User: How can a small helical protein grip a mostly hydrophobic helical patch, edged with arginines and small polar side chains? The target is a bacterial glutaredoxin family protein, and the binder has 94 residues.

Target: MTGSPHITFVTRDRCSICEDLHERVLAHTKRLGIDVVTVDVDTDPALLERYGHTVPVLLRADGTVLAAGRVSTPSLLVALVAAKRSNR

Starting binder: SLNLSPAKRRMLQDLYAQVEEKKGEEKALEVLLYAIEQIDRIQRLKREGPLSEEAREEREREIERLAEFAAELVEDDPEERERKKRRYKRILAA

This is the structural model for those sequences.
């Protein structure tokens, strides 16, 4: 991890929607040079309470939601570009 | 964050789908990223426009350039291409 802010991908095991979005998030964050940390919602009681019904969720460093659930590629890329620019 | 009107979001979605169908996913991603960056520039120039005639003129040029770029990618027929370009210009100018 760098000293720069990162985005957080909140996910869950045995969740096909989560797996699909995770693969695309990893590919596009690598393409855009964005640091991402992946967290299993079921390992953190606070995350489970807040996001247990909405995973997968992509979060900005300040905790705001960038994307959630089924996300089209255009919508995901808009969110990621916005996140990258906010981190400058 | 980057705030896009519903019309601009639909333009990006259509552009992605059309380029993906004709030229594949990798080209569609490249085009989409370019378009997002240019829309952001156009919106920044709008905020500067009341303060700068140069910013207003540059914004008009960037709108023209992006609209033409997008229309050329999605339409082969010259008349439909020109029609699409005019529609994109309205969306980008808003």
């Amino acid at each position: 991890m760098t000293g720069s802010p990162h985005i957080t991908f909140v996910t869950r095991d045995r969740c096909s929607i989560c797996e699909d979005l995770h693969e695309r998030v990893l590919a596009h964050t690598k393409r855009l040079g964005i640091d991402v940390v992946t967290v299993d919602v079921d390992t953190d009681p606070a995350l489970l309470e807040r996001y247990g019904h909405t995973v997968p969720v992509l979060l900005r460093a300040d905790g705001t939601v960038l994307a959630a659930g089924r996300v089209s590629t255009p919508s995901l890329l808009v969110a990621l570009v916005a996140a990258k620019r906010s981190n400058r | 964050s980057l705030n896009l009107s519903p019309a601009k979001r639909r333009m990006l979605q259509d552009l992605y789908a059309q380029v993906e169908e004709k030229k594949g996913e990798e080209k569609a991603l490249e085009v989409l990223l370019y378009a997002i960056e240019q829309i952001d520039r156009i919106q920044r120039l709008k905020r500067e426009g009341p303060l700068s005639e140069e910013a207003r003129e540059e914004r008009e040029r960037e709108i023209e350039r992006l609209a033409e770029f997008a229309a050329e990618l999605v339409e082969d027929d010259p008349e439909e291409r020109e029609r699409k370009k005019r529609r994109y210009k309205r969306i980008l100018a808003a």

Model: It has to match the nonpolar surface while accommodating the polar rim. Here the binder's first two helices meet a patch containing target P74, L77, V78 and V81, flanked by R31 and R85. All structures and outcomes are computed rather than measured, with each effect judged by comparing predicted interfaces.

User: Binder L2, in the opening loop, rests on target A82. What does L2I do?

Model: The mutant performs on a par with the parent sequence in silico and is not kept. Isoleucine also rests on A82, so either shape seems to serve.

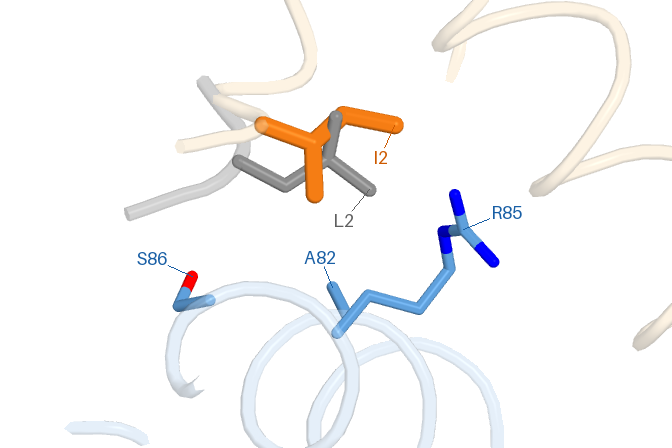
L2I near target A82, R85 and S86, with the old side chain gray, the new one orange and target residues blue. Throughout, dashed lines are the polar contacts of just the one model drawn; the text counts only contacts that most of the models share.

User: And Y16S/I36L? Y16 in helix 1 lies against target T73 and P74, and I36 in helix 2 against L77, V78 and V81.

Model: This pair underperforms badly in silico and is dropped. No reliable binding arrangement emerges. Losing the aromatic ring or moving the branch at 36 could disrupt packing, but the effects cannot be separated.

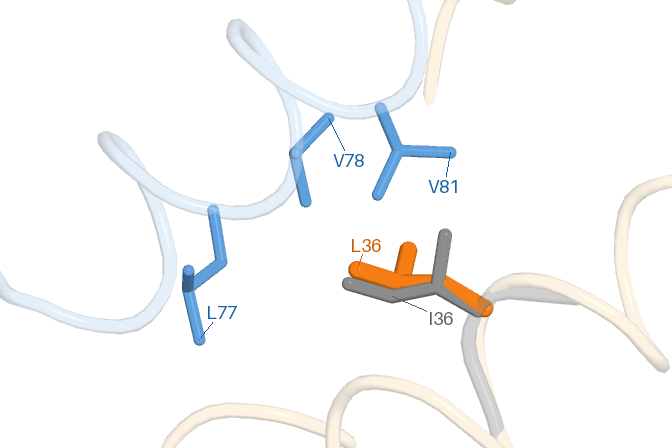
I36L laid onto the parent sequence's pose, with target L77, V78 and V81.

User: What about Q13M/I36M? Q13 in helix 1 touches target P74, and I36 covers the same three residues.

Model: In silico it is level with the parent sequence, which stays. M13 meets target P74 and S75, while M36 trades L77 for A82. Flexible methionines apparently adapt without adding anything.

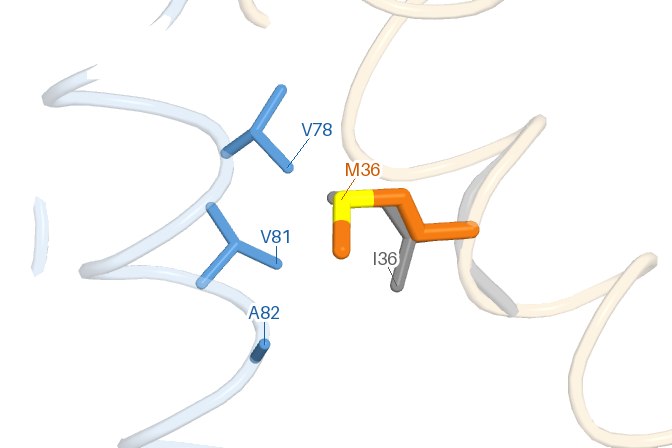
I36M with target V78, V81 and A82.

User: L29, in helix 2, leans on target H28. How does L29F fare?

Model: It outperforms the parent sequence in silico and replaces it. The ring lies against target R31, L32 and L77, and binder E25 gains a salt bridge to R31. Reaching that more hydrophobic surface may explain the gain.

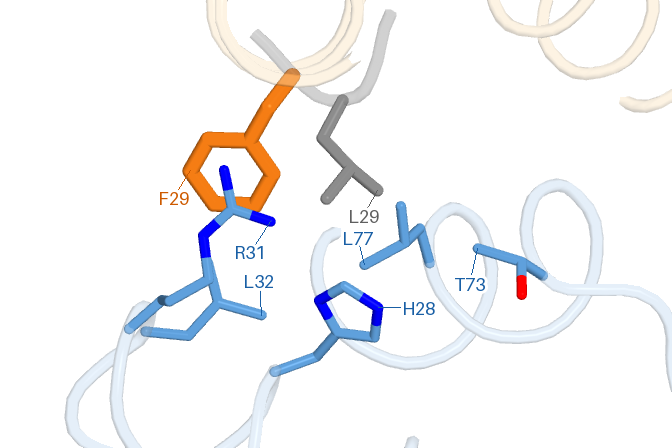
L29F with target H28, R31, L32, T73 and L77.

User: Next is F29A/Y34K. F29 has those three contacts, while Y34, also in helix 2, has no consistent target partner.

Model: The mutant outperforms in silico, and both substitutions carry forward. A29 only grazes target H28, R31 and L77, and K34 has no partner. The binder shifts, gaining contacts from L4 to target V78, L32 to target P74 and L33 to target L32, while helix 1 loses some with V78 and S75. Alanine may make room for this seating, though neither substitution can take sole credit.

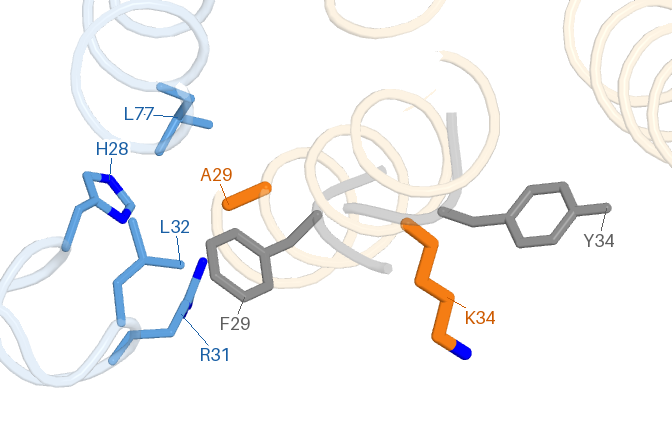
F29A/Y34K with target H28, R31, L32 and L77.

User: R9, in helix 1, just brushes target V78. What happens with R9K?

Model: Nothing appreciable changes in silico, so R9 stays. Lysine makes no lasting contact, suggesting that the light touch matters little.

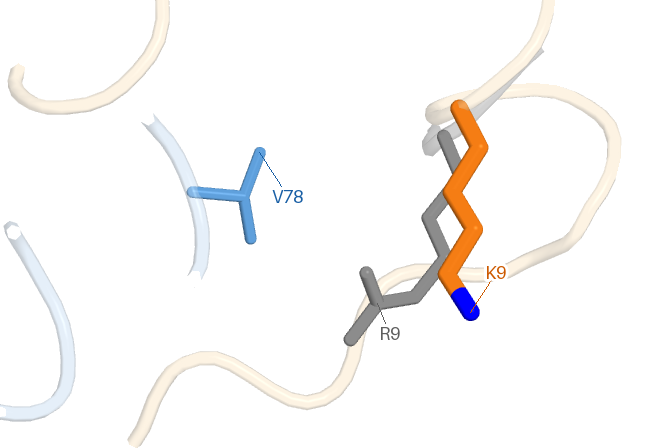
R9K with target V78.

User: How about E26L/E48D, both in helix 2? E26 forms a salt bridge with target R31, and E48 has no regular contact.

Model: The pair underperforms in silico and is set aside. L26 hardly reaches R31, and D48 remains unengaged. The lost charge pair is the likelier cause, although two residues change.

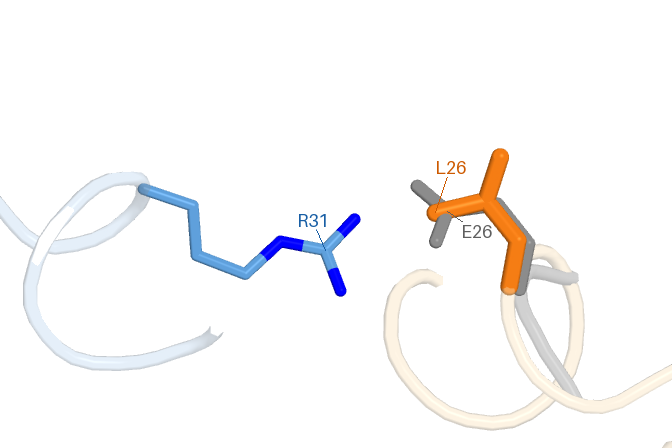
E26L with target R31.

User: And E48A alone, at that same unengaged position?

Model: The result is a tie in silico, and E48 is retained. Alanine finds no partner either. This tolerance points further toward E26L as the previous mutant's problem, without proving it.

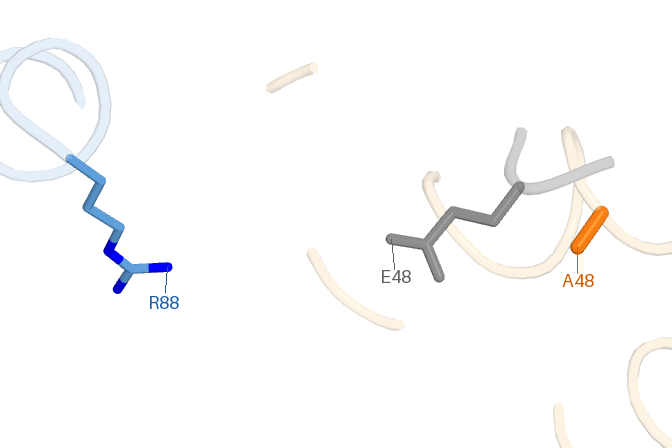
E48A with target R88.

User: A29 grazes target H28, R31 and L77. What does A29L do?

Model: It underperforms by a wide margin in silico, so alanine stays. Leucine leans on H28, while the binder loses E26's salt bridge to R31 and L33's contact with L77. With K34 held constant, this isolates alanine's advantage over leucine. Size alone cannot explain it, since phenylalanine also beats leucine. Perhaps leucine's branched shape sits awkwardly against H28.

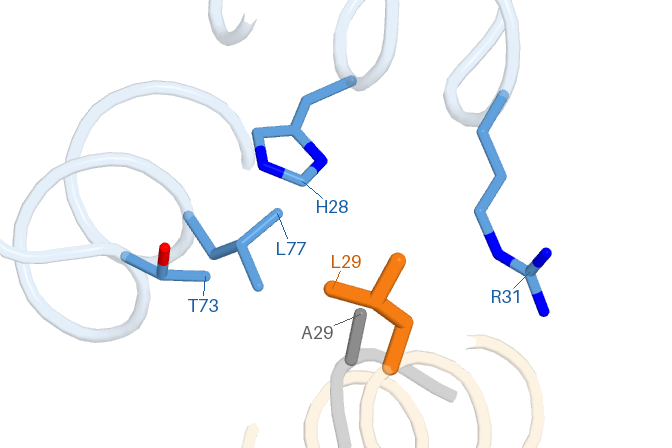
A29L with target H28, R31, T73 and L77.

User: Q13 now only skims target P74 and S75. What about Q13E?

Model: This mutant outperforms in silico and becomes the parent sequence. E13 rests on P74 and hydrogen-bonds to target S72 and S75. A carboxylate plausibly suits these serines at the start of a helix, where negative charge is often favorable.

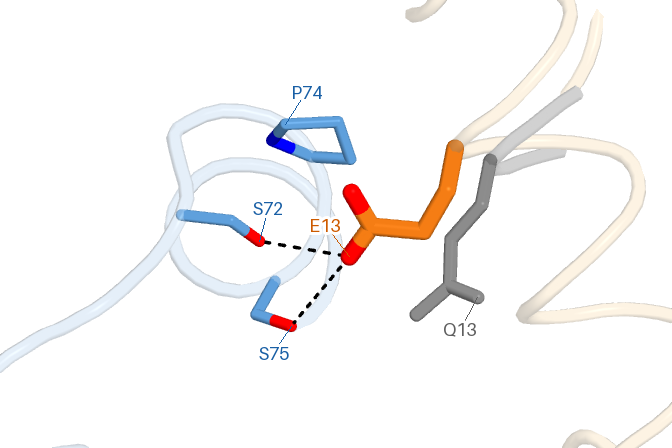
Q13E with target S72, P74 and S75.

User: K8, in helix 1, has no stable target contact. How does K8Q compare?

Model: The two are comparable in silico, and K8 remains. Glutamine is equally uninvolved, so this charge seems unimportant to the interface.

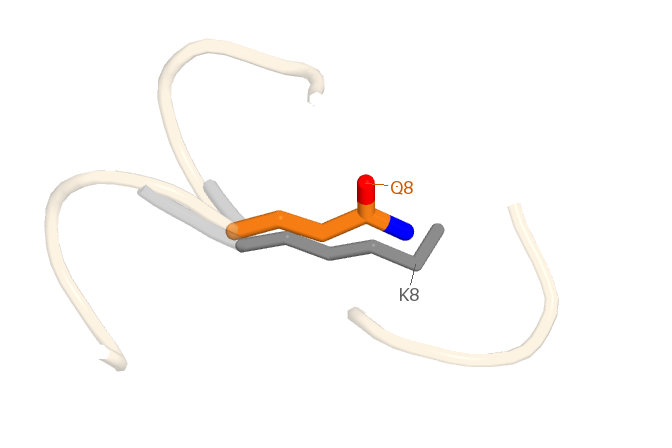
K8Q, with no target residue close enough to draw.

User: What about Y16V/I36L? Y16 still covers target T73 and P74, and I36 covers L77, V78 and V81.

Model: In silico it underperforms severely, with no dependable pose, and is discarded. Hydrophobic valine does not rescue the pair. Both this mutant and Y16S/I36L remove the ring and introduce leucine, so either change could be responsible.

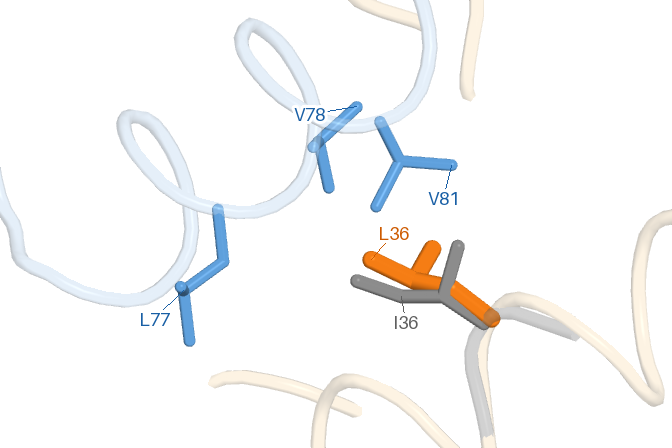
I36L from Y16V/I36L, laid onto the parent sequence's pose, with target L77, V78 and V81.

User: E60, in helix 3, makes no sustained contact. What does E60R do?

Model: Reversing the charge makes no real difference in silico, and it is not adopted. R60 also stays clear of the target. Binder E13 loses its bond to target S75, so that bond may be dispensable.

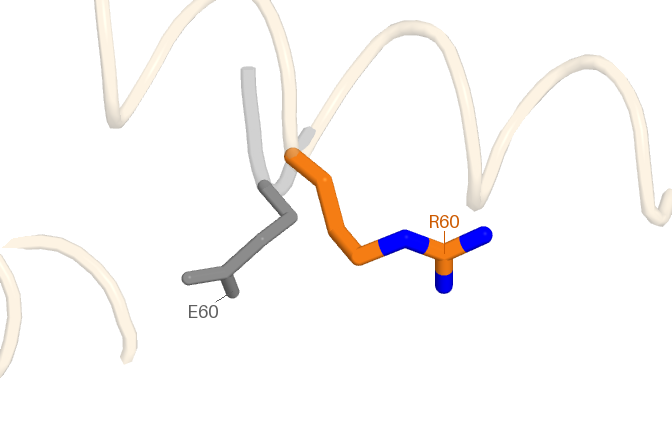
E60R, with no target residue close enough to draw.

User: D40, in helix 2, lies against target R85 and forms a salt bridge with it. And D40T?

Model: The mutant matches the parent sequence in silico, so D40 stays. Threonine keeps the packing without the salt bridge. Nearby binder E37, which also pairs with R85, may suffice.

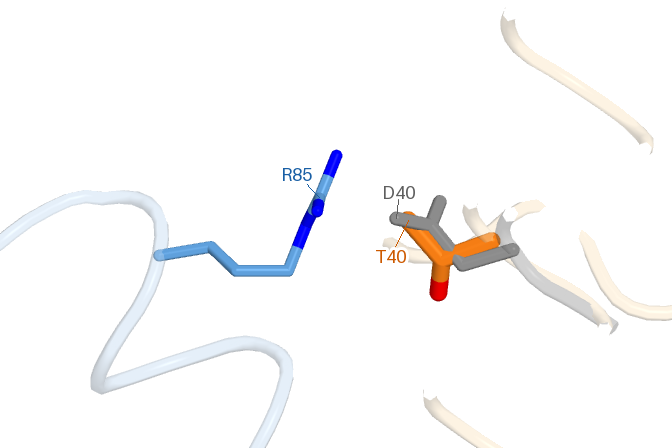
D40T with target R85.

User: How about R9Y, where arginine brushes target V78?

Model: Performance in silico is essentially unchanged, and R9 is kept. Tyrosine settles against V78, while binder E13 again loses its bond to S75. Extra packing at this edge brings no evident benefit.

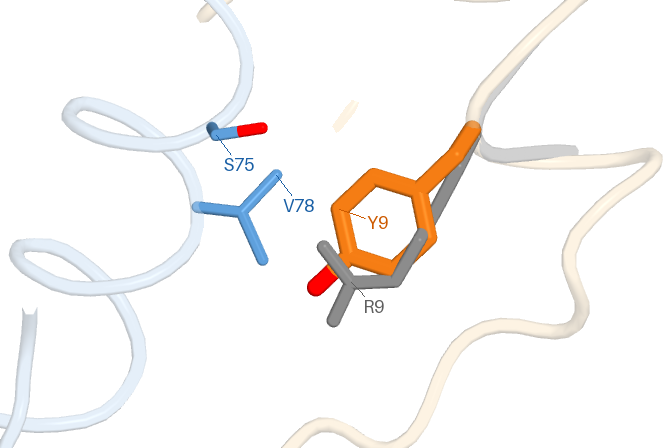
R9Y with target S75 and V78.

User: E37, in helix 2, has that salt bridge to target R85. What does E37N do?

Model: It holds even in silico and is not carried forward. Asparagine hydrogen-bonds to R85 instead, which may be enough with D40 still present.

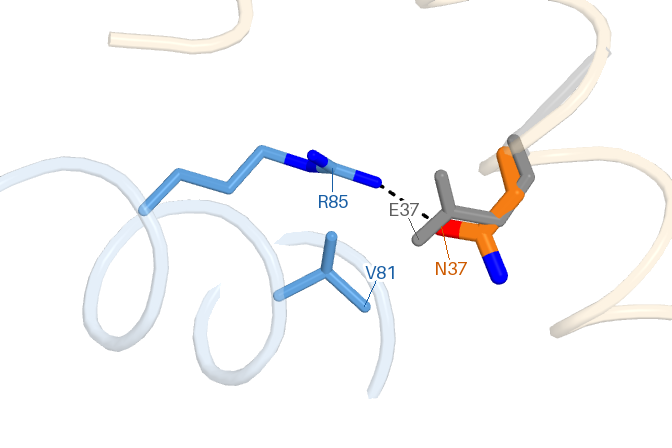
E37N with target V81 and R85.

User: Which design comes out best overall?

Model: The one carrying Q13E/L29A/Y34K. It far outperforms the starting binder in silico, and its interface is predicted with confidence.

Final binder: SLNLSPAKRRMLEDLYAQVEEKKGEEKAAEVLLKAIEQIDRIQRLKREGPLSEEAREEREREIERLAEFAAELVEDDPEERERKKRRYKRILAA

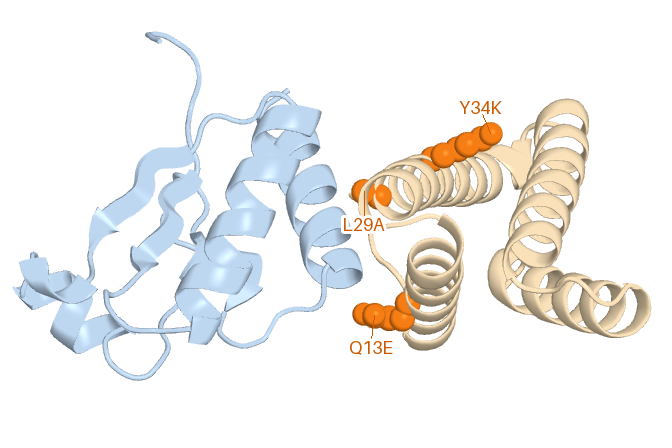
The final complex, with the target pale blue, the binder pale orange and side chains that differ from the start as orange spheres.

User: So what does this target want from a binder?

Model: The predictions favor a hydrophobic center with acidic edges. Binder Y16 covers target T73 and P74, while binder L4, L32, L33 and I36 cover target L32, P74, L77, V78 and V81. At binder position 29, alanine is favored in the design carrying K34.

At the rim, the predictions favor glutamate at 13, facing target S72 and S75, and probably at 26, facing R31. Binder E37 and D40 pair with target R85, and each alone can give way to a neutral polar residue, though losing both is untested. Positions 2, 8, 9, 48 and 60 tolerate the single substitutions tried.

The things to avoid are leucine at 29, a small residue at 16 combined with leucine at 36, and probably the loss of the acid at 26.